Scientist: A lone tyrosine sits among leucines and phenylalanines in this mostly helical site on an HTH merR-type domain-containing protein.

The target is MKIGELAARTGVSIRSLRYYEQQGLLTPVRNENGYREYSMLAEEQVRTIQLYLNLGLSTEQIAGFLHCVLKNKEAFCAEVFPIFRQKIAEIEAQIHQLNHIKMNLEERMQSILDERESEEAEECK

The starting minibinder is QTEDPRERFAAILERLLGSAPGISPRIRRALLRLQRAFRDGRPDDVEEALAELLREVRESGNGDWDFPSLFALAQVFQQIRRQ

Computed backbone of the complex, before any changes:
């Protein structure tokens, strides 16, 4: 597929796809006419990049991890520890914030139920 | 440069299979399927197995395992394909 179709399928702009190529995250093949082509594997690679961007990683961080693996031939690179530790701390903060929102909604629901019971008691009079 | 991308692919794949005691059976089976496709030397089968592996991992929600190594496999295979 051409870069325009890849962009349409993934929802990623052509500019971003070219940036992924520049960072070494995406490697097109060239057809017989010298044009860039992308396979279904490229689509999955882009969707995987999107997943990690949505987790809060930058393309530069993703490229750094890839480079570390390629250079060191290790299954895991210790350079990721401080990045993962900071991301985990950010996620923990979000969990705390979401729990607070959940508790507020539960209290609001209980208030609505209490008001409904008060209305029913008043009607019985 | 001078590194053989086929040897690099094999090295990364072997490392994933040997150091993955905590991965799910689905992902282990996908890795073994990829290894078989690579050994058989059918580029289209390797590409399909890689695409499936990336999809399986993304959909499993196990984002803390070795994504960089899996992504490196895909990149190295695309280099093999260009040759």

What does the interface look like?

Colleague: All structures and binding effects here are computed, with no binder made or tested. The binder's third helix lies across target L41 and E44. Its fourth helix covers a largely hydrophobic surface that includes that tyrosine, Y52, along with T48, F65, L66 and L70.

Scientist: The first round makes R58Y and G63W in the binder. R58, on the third helix, forms a salt bridge with target E44 and rests against R47 and L51. G63, in a loop, makes no lasting contact. What happens?

Colleague: The pair is predicted to weaken binding, so the start remains the best design so far. The complex cannot be placed reliably, leaving the new contacts unknown. Losing the salt bridge may matter, as may the added bulk.

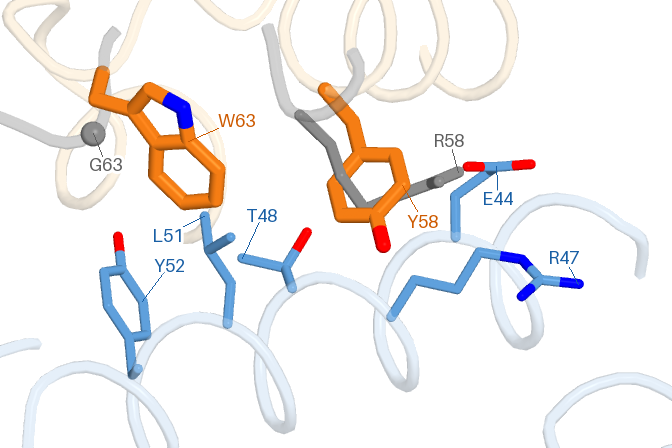
Binder R58Y and G63W near target E44, R47, L51 and Y52, with old side chains gray, new ones orange and target residues blue. Throughout, dashed lines are the polar contacts of just the one model drawn; the text goes by what most predictions agree on, which may be fewer bonds.

Scientist: What about E47H with F77V? Binder E47, on the third helix, hydrogen-bonds to target S39 and touches L41, while F77, on the fourth, only grazes L41.

Colleague: That design underperforms in silico and is dropped. Its pose is uncertain, but histidine may be a poor replacement for the carboxylate that accepts S39's hydrogen bond.

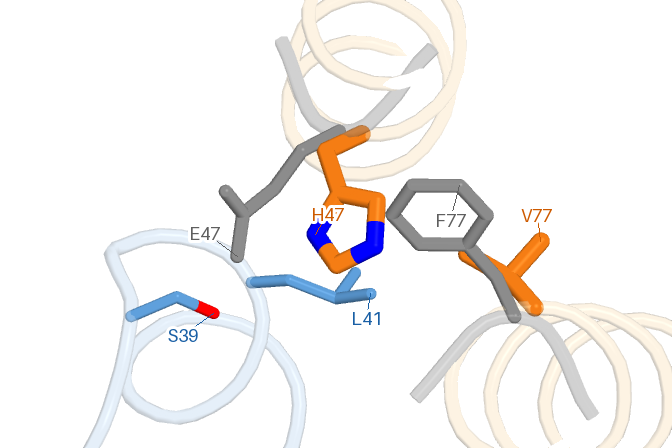
Binder E47H and F77V beside target S39 and L41.

Scientist: Next come A72M and Q78N, on the binder's fourth helix. A72 touches target L70, and Q78 touches T27.

Colleague: The prediction is about level, so neither is kept. Both new residues retain the same partners, suggesting some tolerance for size, though binder R15 and Q75 lose hydrogen bonds to the backbone of target K73 and L25, respectively.

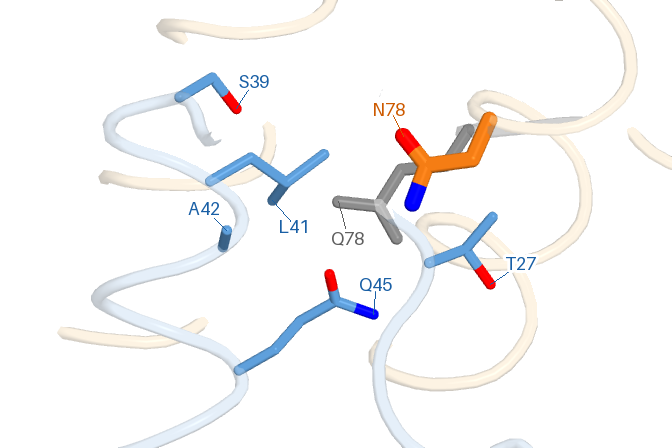
Binder Q78N near target T27, L41 and Q45.

Scientist: And R15Y with V76M? Binder R15, on the first helix, hydrogen-bonds to the backbone of target K73 and E74. Binder V76, on the fourth, brushes target L70.

Colleague: Predicted binding hardly changes, and the start stays. The tyrosine merely skims target A75, while the methionine settles against L70. A gain could be masking a loss.

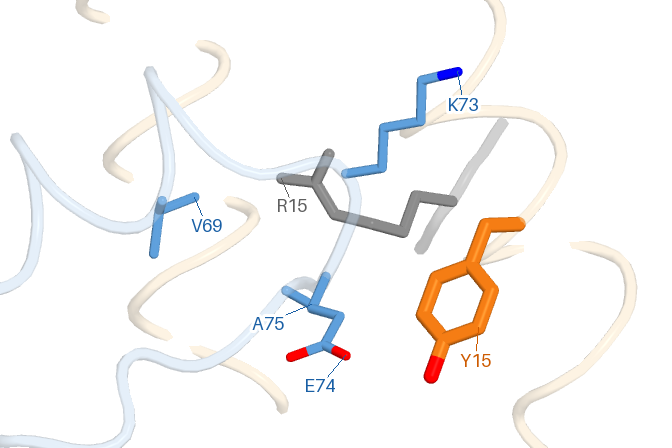
Binder R15Y near target K73, E74 and A75.

Scientist: Suppose that arginine changes through R15E, alongside L54T. Binder L54, on the third helix, lies against target E44 and Q45.

Colleague: This performs about as well in silico and is not adopted. The glutamate only grazes target K73, the threonine keeps E44, and binder R8 gains a hydrogen bond to target L70's backbone. With two very different replacements tolerated, R15 looks dispensable.

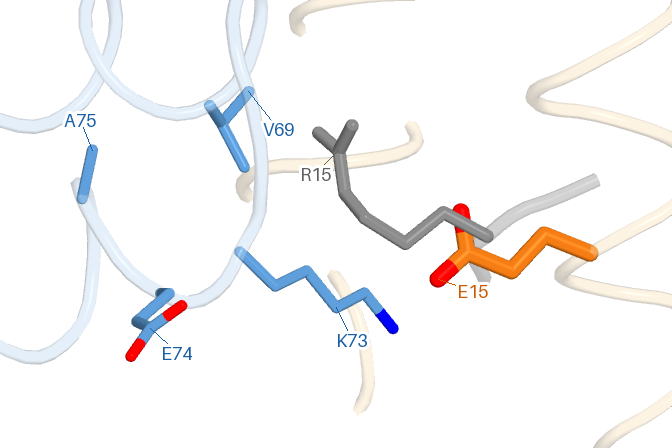
Binder R15E near target K73, E74 and A75.

Scientist: How about E47R and F71W? Binder E47 has its bond to target S39, and F71, on the fourth helix, nestles among target L25, Q45, I49 and L66.

Colleague: It is a poorer predicted binder, with no dependable pose, and is set aside. Arginine cannot accept a hydrogen bond as glutamate does, and tryptophan may be too large for that hollow. Either could be responsible.

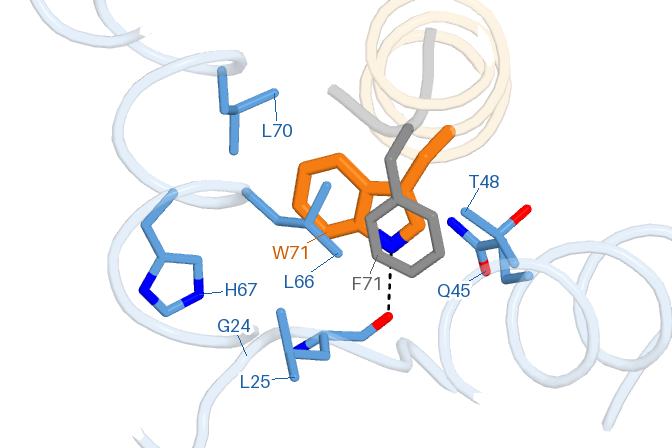
Binder F71W among target L25, Q45, T48 and L66.

Scientist: Now take R55E and R58E. Both binder arginines form salt bridges with target E44 from the third helix.

Colleague: These are predicted to weaken binding greatly, so the start stands. No trustworthy pose emerges, but putting negative charges where positive ones faced E44 would plausibly turn attraction into repulsion.

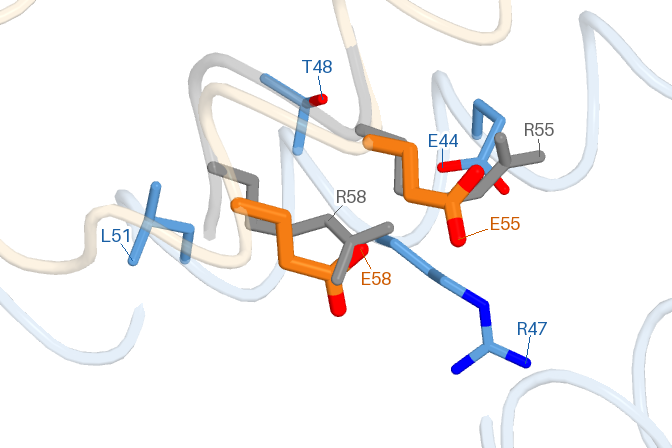
Binder R55E and R58E near target E44 and R47.

Scientist: The next round pairs S19E, on the binder's first helix, with G63V in the loop. Neither original residue touches the target consistently.

Colleague: This comes out ahead in the prediction and becomes the best design so far. The valine meets target L51, while the glutamate just brushes A75. A modest hydrophobic side chain covering a leucine is the likelier explanation, though the effects are not separated.

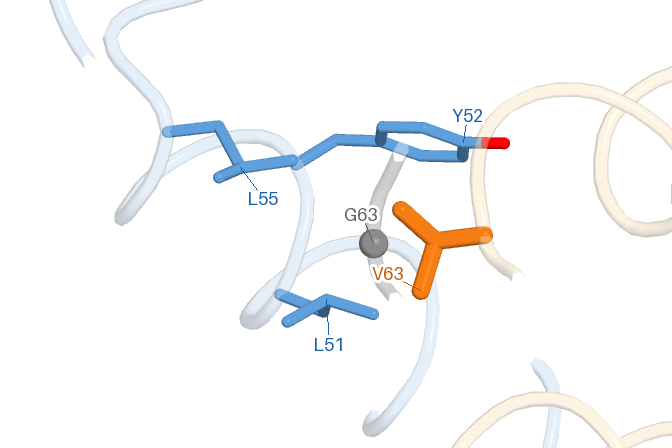
Binder G63V near target L51, Y52 and L55.

Scientist: On that design, what do R58Q and R82P do? Binder R58 pairs with target E44 but also sits near the like charge of R47. R82, late in the fourth helix, grazes target T27.

Colleague: The result is expected to be a weaker binder and is discarded. Glutamine hydrogen-bonds to target E44 and T48 but gives up the salt bridge and L51. Proline makes no lasting contact and may disturb the helix end.

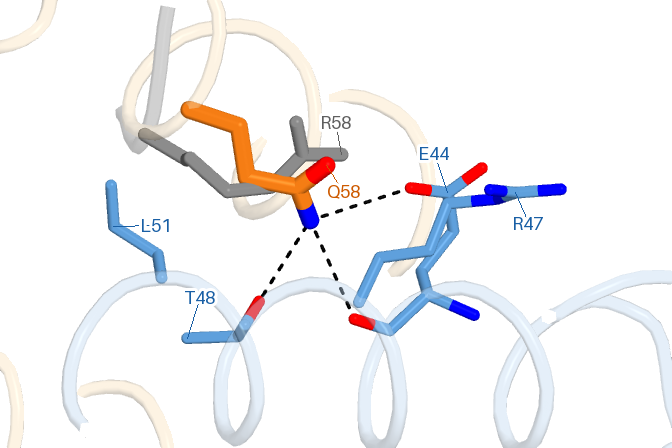
Binder R58Q near target E44, R47, T48 and L51.

Scientist: What if R58Q comes with A51R instead? Binder A51, on the third helix, touches target L41.

Colleague: That falls behind in the prediction too, so neither is kept. The new arginine reaches target M40, L41 and E44 without forming a salt bridge, and the glutamine bonds as before. The shared substitution suggests that neutral hydrogen bonds cannot replace R58's charge.

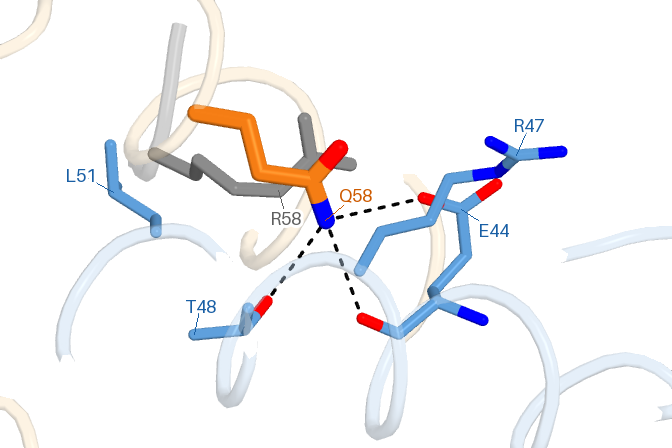
Binder R58Q beside target E44, R47, T48 and L51.

Scientist: Then there is R58Y with D64L. This again replaces the arginine facing target E44, plus a binder loop residue with no regular partner.

Colleague: It underperforms in silico and is left behind. Tyrosine retains target R47 and L51 but loses E44, while leucine reaches target F84. Every R58 replacement has had a companion substitution, but all point toward the salt bridge mattering.

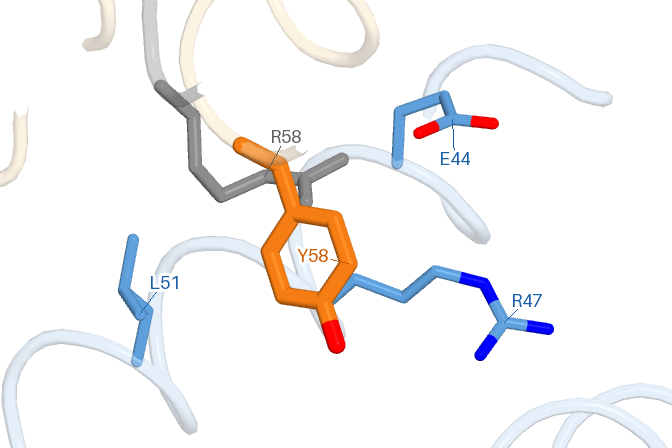
Binder R58Y near target E44, R47 and L51.

Scientist: What of E47Y and S69D? Binder E47 bonds to target S39, and S69, on the fourth helix, lightly touches target V69 and A75.

Colleague: This is expected to be a much weaker binder, and both are rejected. Tyrosine keeps target L41 but loses the S39 bond. Aspartate presses a charge against hydrophobic V69, which is probably costly as well.

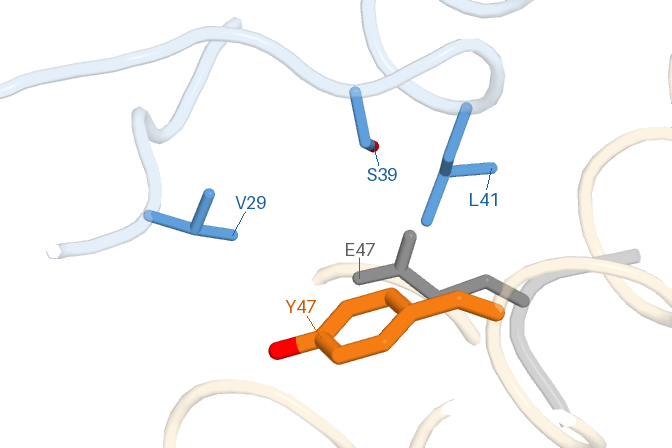
Binder E47Y near target V29, S39 and L41.

Scientist: Consider F71L with R82S. Binder F71 now contacts target Q45, T48, I49 and L66, and R82 skims T27.

Colleague: The pair is predicted to strengthen binding, giving a new best design so far. Leucine rests on target T48, and serine has no stable partner. Elsewhere, binder V63 gains target L55, and binder F67 shifts from T48 and L51 toward L57. The smaller side chain may let the helix seat differently, but the contacts do not clearly explain the gain.

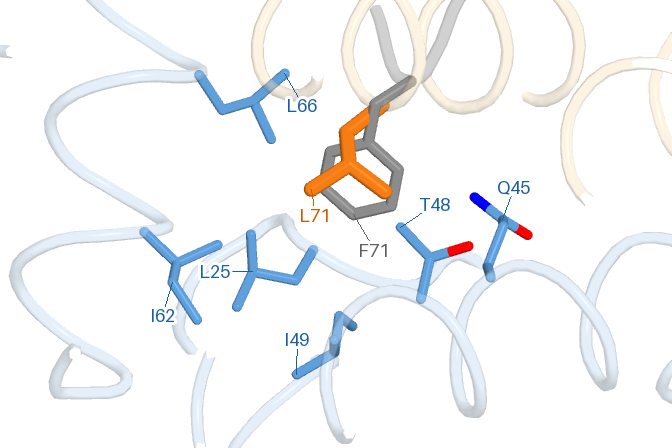
Binder F71L among target Q45, T48, I49 and L66.

Scientist: Next are R8K and F67Y. Binder R8, on the first helix, grazes target L70. F67, on the fourth, sits among target Y52, L57, I62, F65 and F84.

Colleague: They make a poorer predicted binder and are not retained. Lysine only brushes target L70 and K73. Tyrosine lies against T48, L51 and Y52, away from the other hydrophobic partners, perhaps because its hydroxyl is hard to bury. Binder V63 also loses a backbone hydrogen bond to target Y52, and binder Q75 loses its bond to T27.

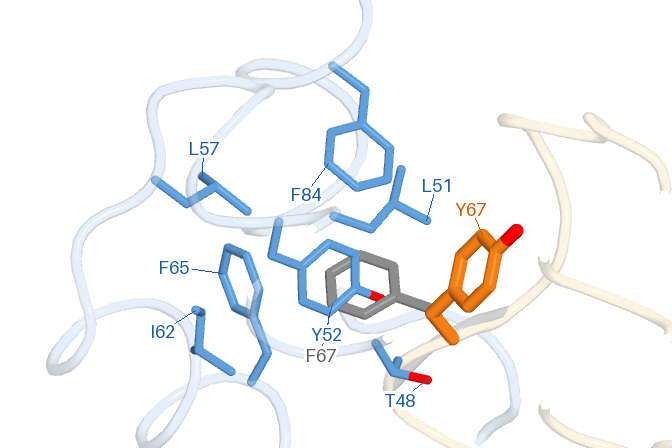
Binder F67Y near target T48, L51, Y52 and F65.

Scientist: And F67L with S69L? Binder F67 has that same hydrophobic cluster, while S69 now hydrogen-bonds to target A75's backbone.

Colleague: This outperforms the best design so far in silico and takes its place. Binder L67 contacts target T48 and Y52, binder L69 meets target V69, and binder R58 adds hydrogen bonds to T48 and E44's backbone. Leucine probably suits V69 better than a polar residue does. Since L67 also gives up the cluster and V63 again loses its Y52 bond, those losses alone seem not to explain the F67Y result.

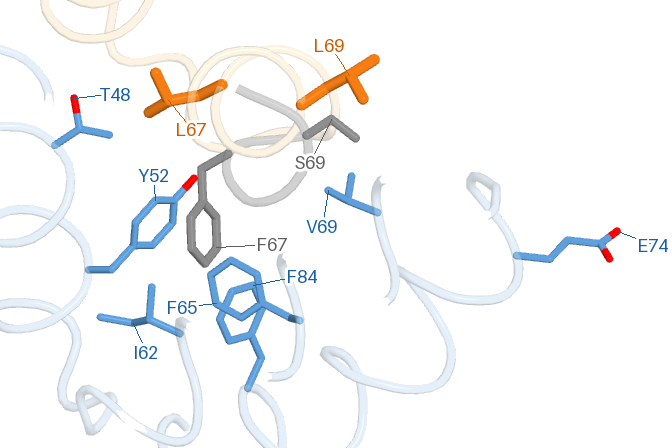
Binder F67L and S69L near target T48, Y52, F65 and V69.

Scientist: What happens with A10R and P68A? Binder A10, on the first helix, has no regular target contact. P68, early in the fourth, touches target Y52, F65 and F76.

Colleague: Predicted binding is essentially unchanged, so neither is carried forward. Arginine finds no partner. Alanine keeps F65 and F76 and forms a backbone hydrogen bond to Y52, perhaps offsetting the lost ring.

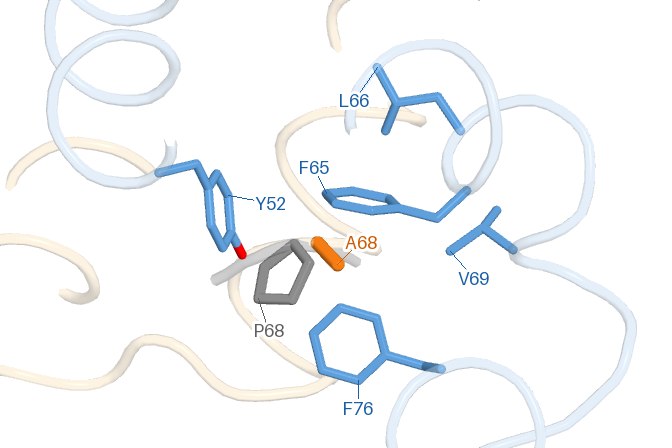
Binder P68A near target Y52, F65 and F76.

Scientist: How do D64Y and Q78M fare? Binder D64 brushes target Y52, and Q78 hydrogen-bonds to target Q45 and the backbone of T27.

Colleague: They come out roughly even in the prediction and are not kept. Tyrosine grazes target F76. Methionine lies against T27 and L41, apparently trading hydrogen bonds for comparable nonpolar contact.

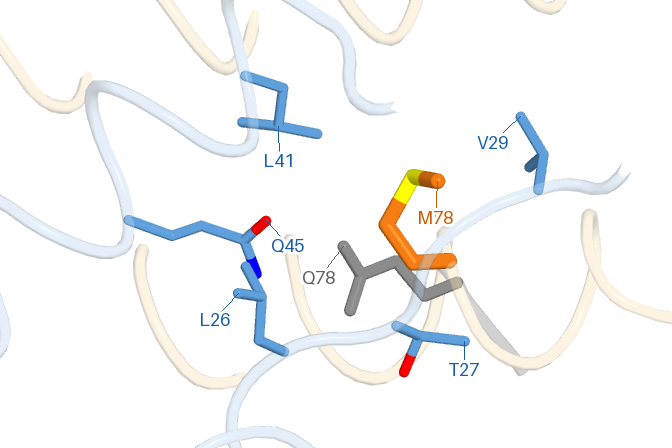
Binder Q78M near target T27, L41 and Q45.

Scientist: What about L53A with P68A? Binder L53, on the third helix, makes no consistent target contact, and P68 has its aromatic neighbors.

Colleague: Again the prediction scarcely moves, and the best design so far stays. A53 remains clear of the target, while A68 repeats its bond to target Y52 and its contacts with F65 and F76. Proline appears optional here.

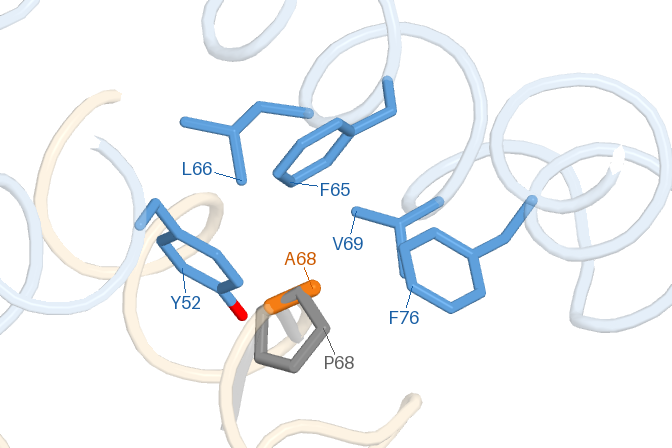
Binder P68A beside target Y52, F65 and F76.

Scientist: Which design is best overall?

Colleague: The one carrying S19E, G63V, F67L, S69L, F71L and R82S. It is expected to be a far stronger binder than the start, and its modelled interface is confident.

Its sequence is QTEDPRERFAAILERLLGEAPGISPRIRRALLRLQRAFRDGRPDDVEEALAELLREVRESGNVDWDLPLLLALAQVFQQIRSQ

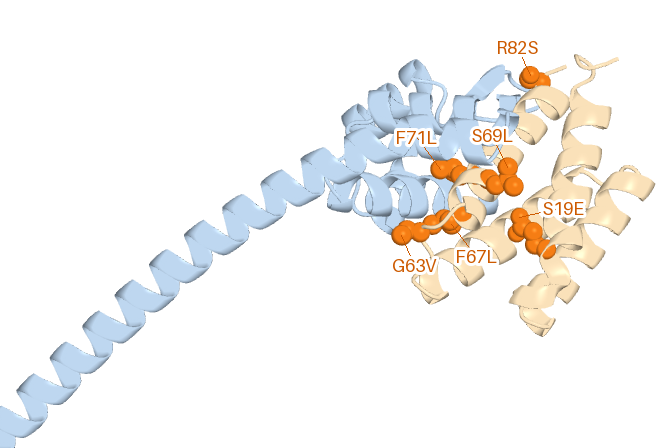
The whole final complex, with the target pale blue, the binder pale orange and side chains that differ from the start as orange spheres.

Scientist: So what does this target want from a binder?

Colleague: The substitutions came in pairs, so individual credit is inferred. The predictions favor arginine at binder position 58, facing target E44, and glutamate at 47, bonding to target S39. Binder L50, A51 and A74 cover target L41. They also favor moderate aliphatic side chains: valine at 63 against target L51, and leucines at 67 against T48 and Y52, at 69 against V69, and at 71 against Q45, T48 and L66. Proline or alanine serves at 68 beside the target's aromatic rings, and positions 15 and 78 appear tolerant.

The predictions argue against acidic residues facing target E44 or V69, against replacing binder R58 or E47, and, more tentatively, against tryptophan at binder 63 or 71 and tyrosine at 67.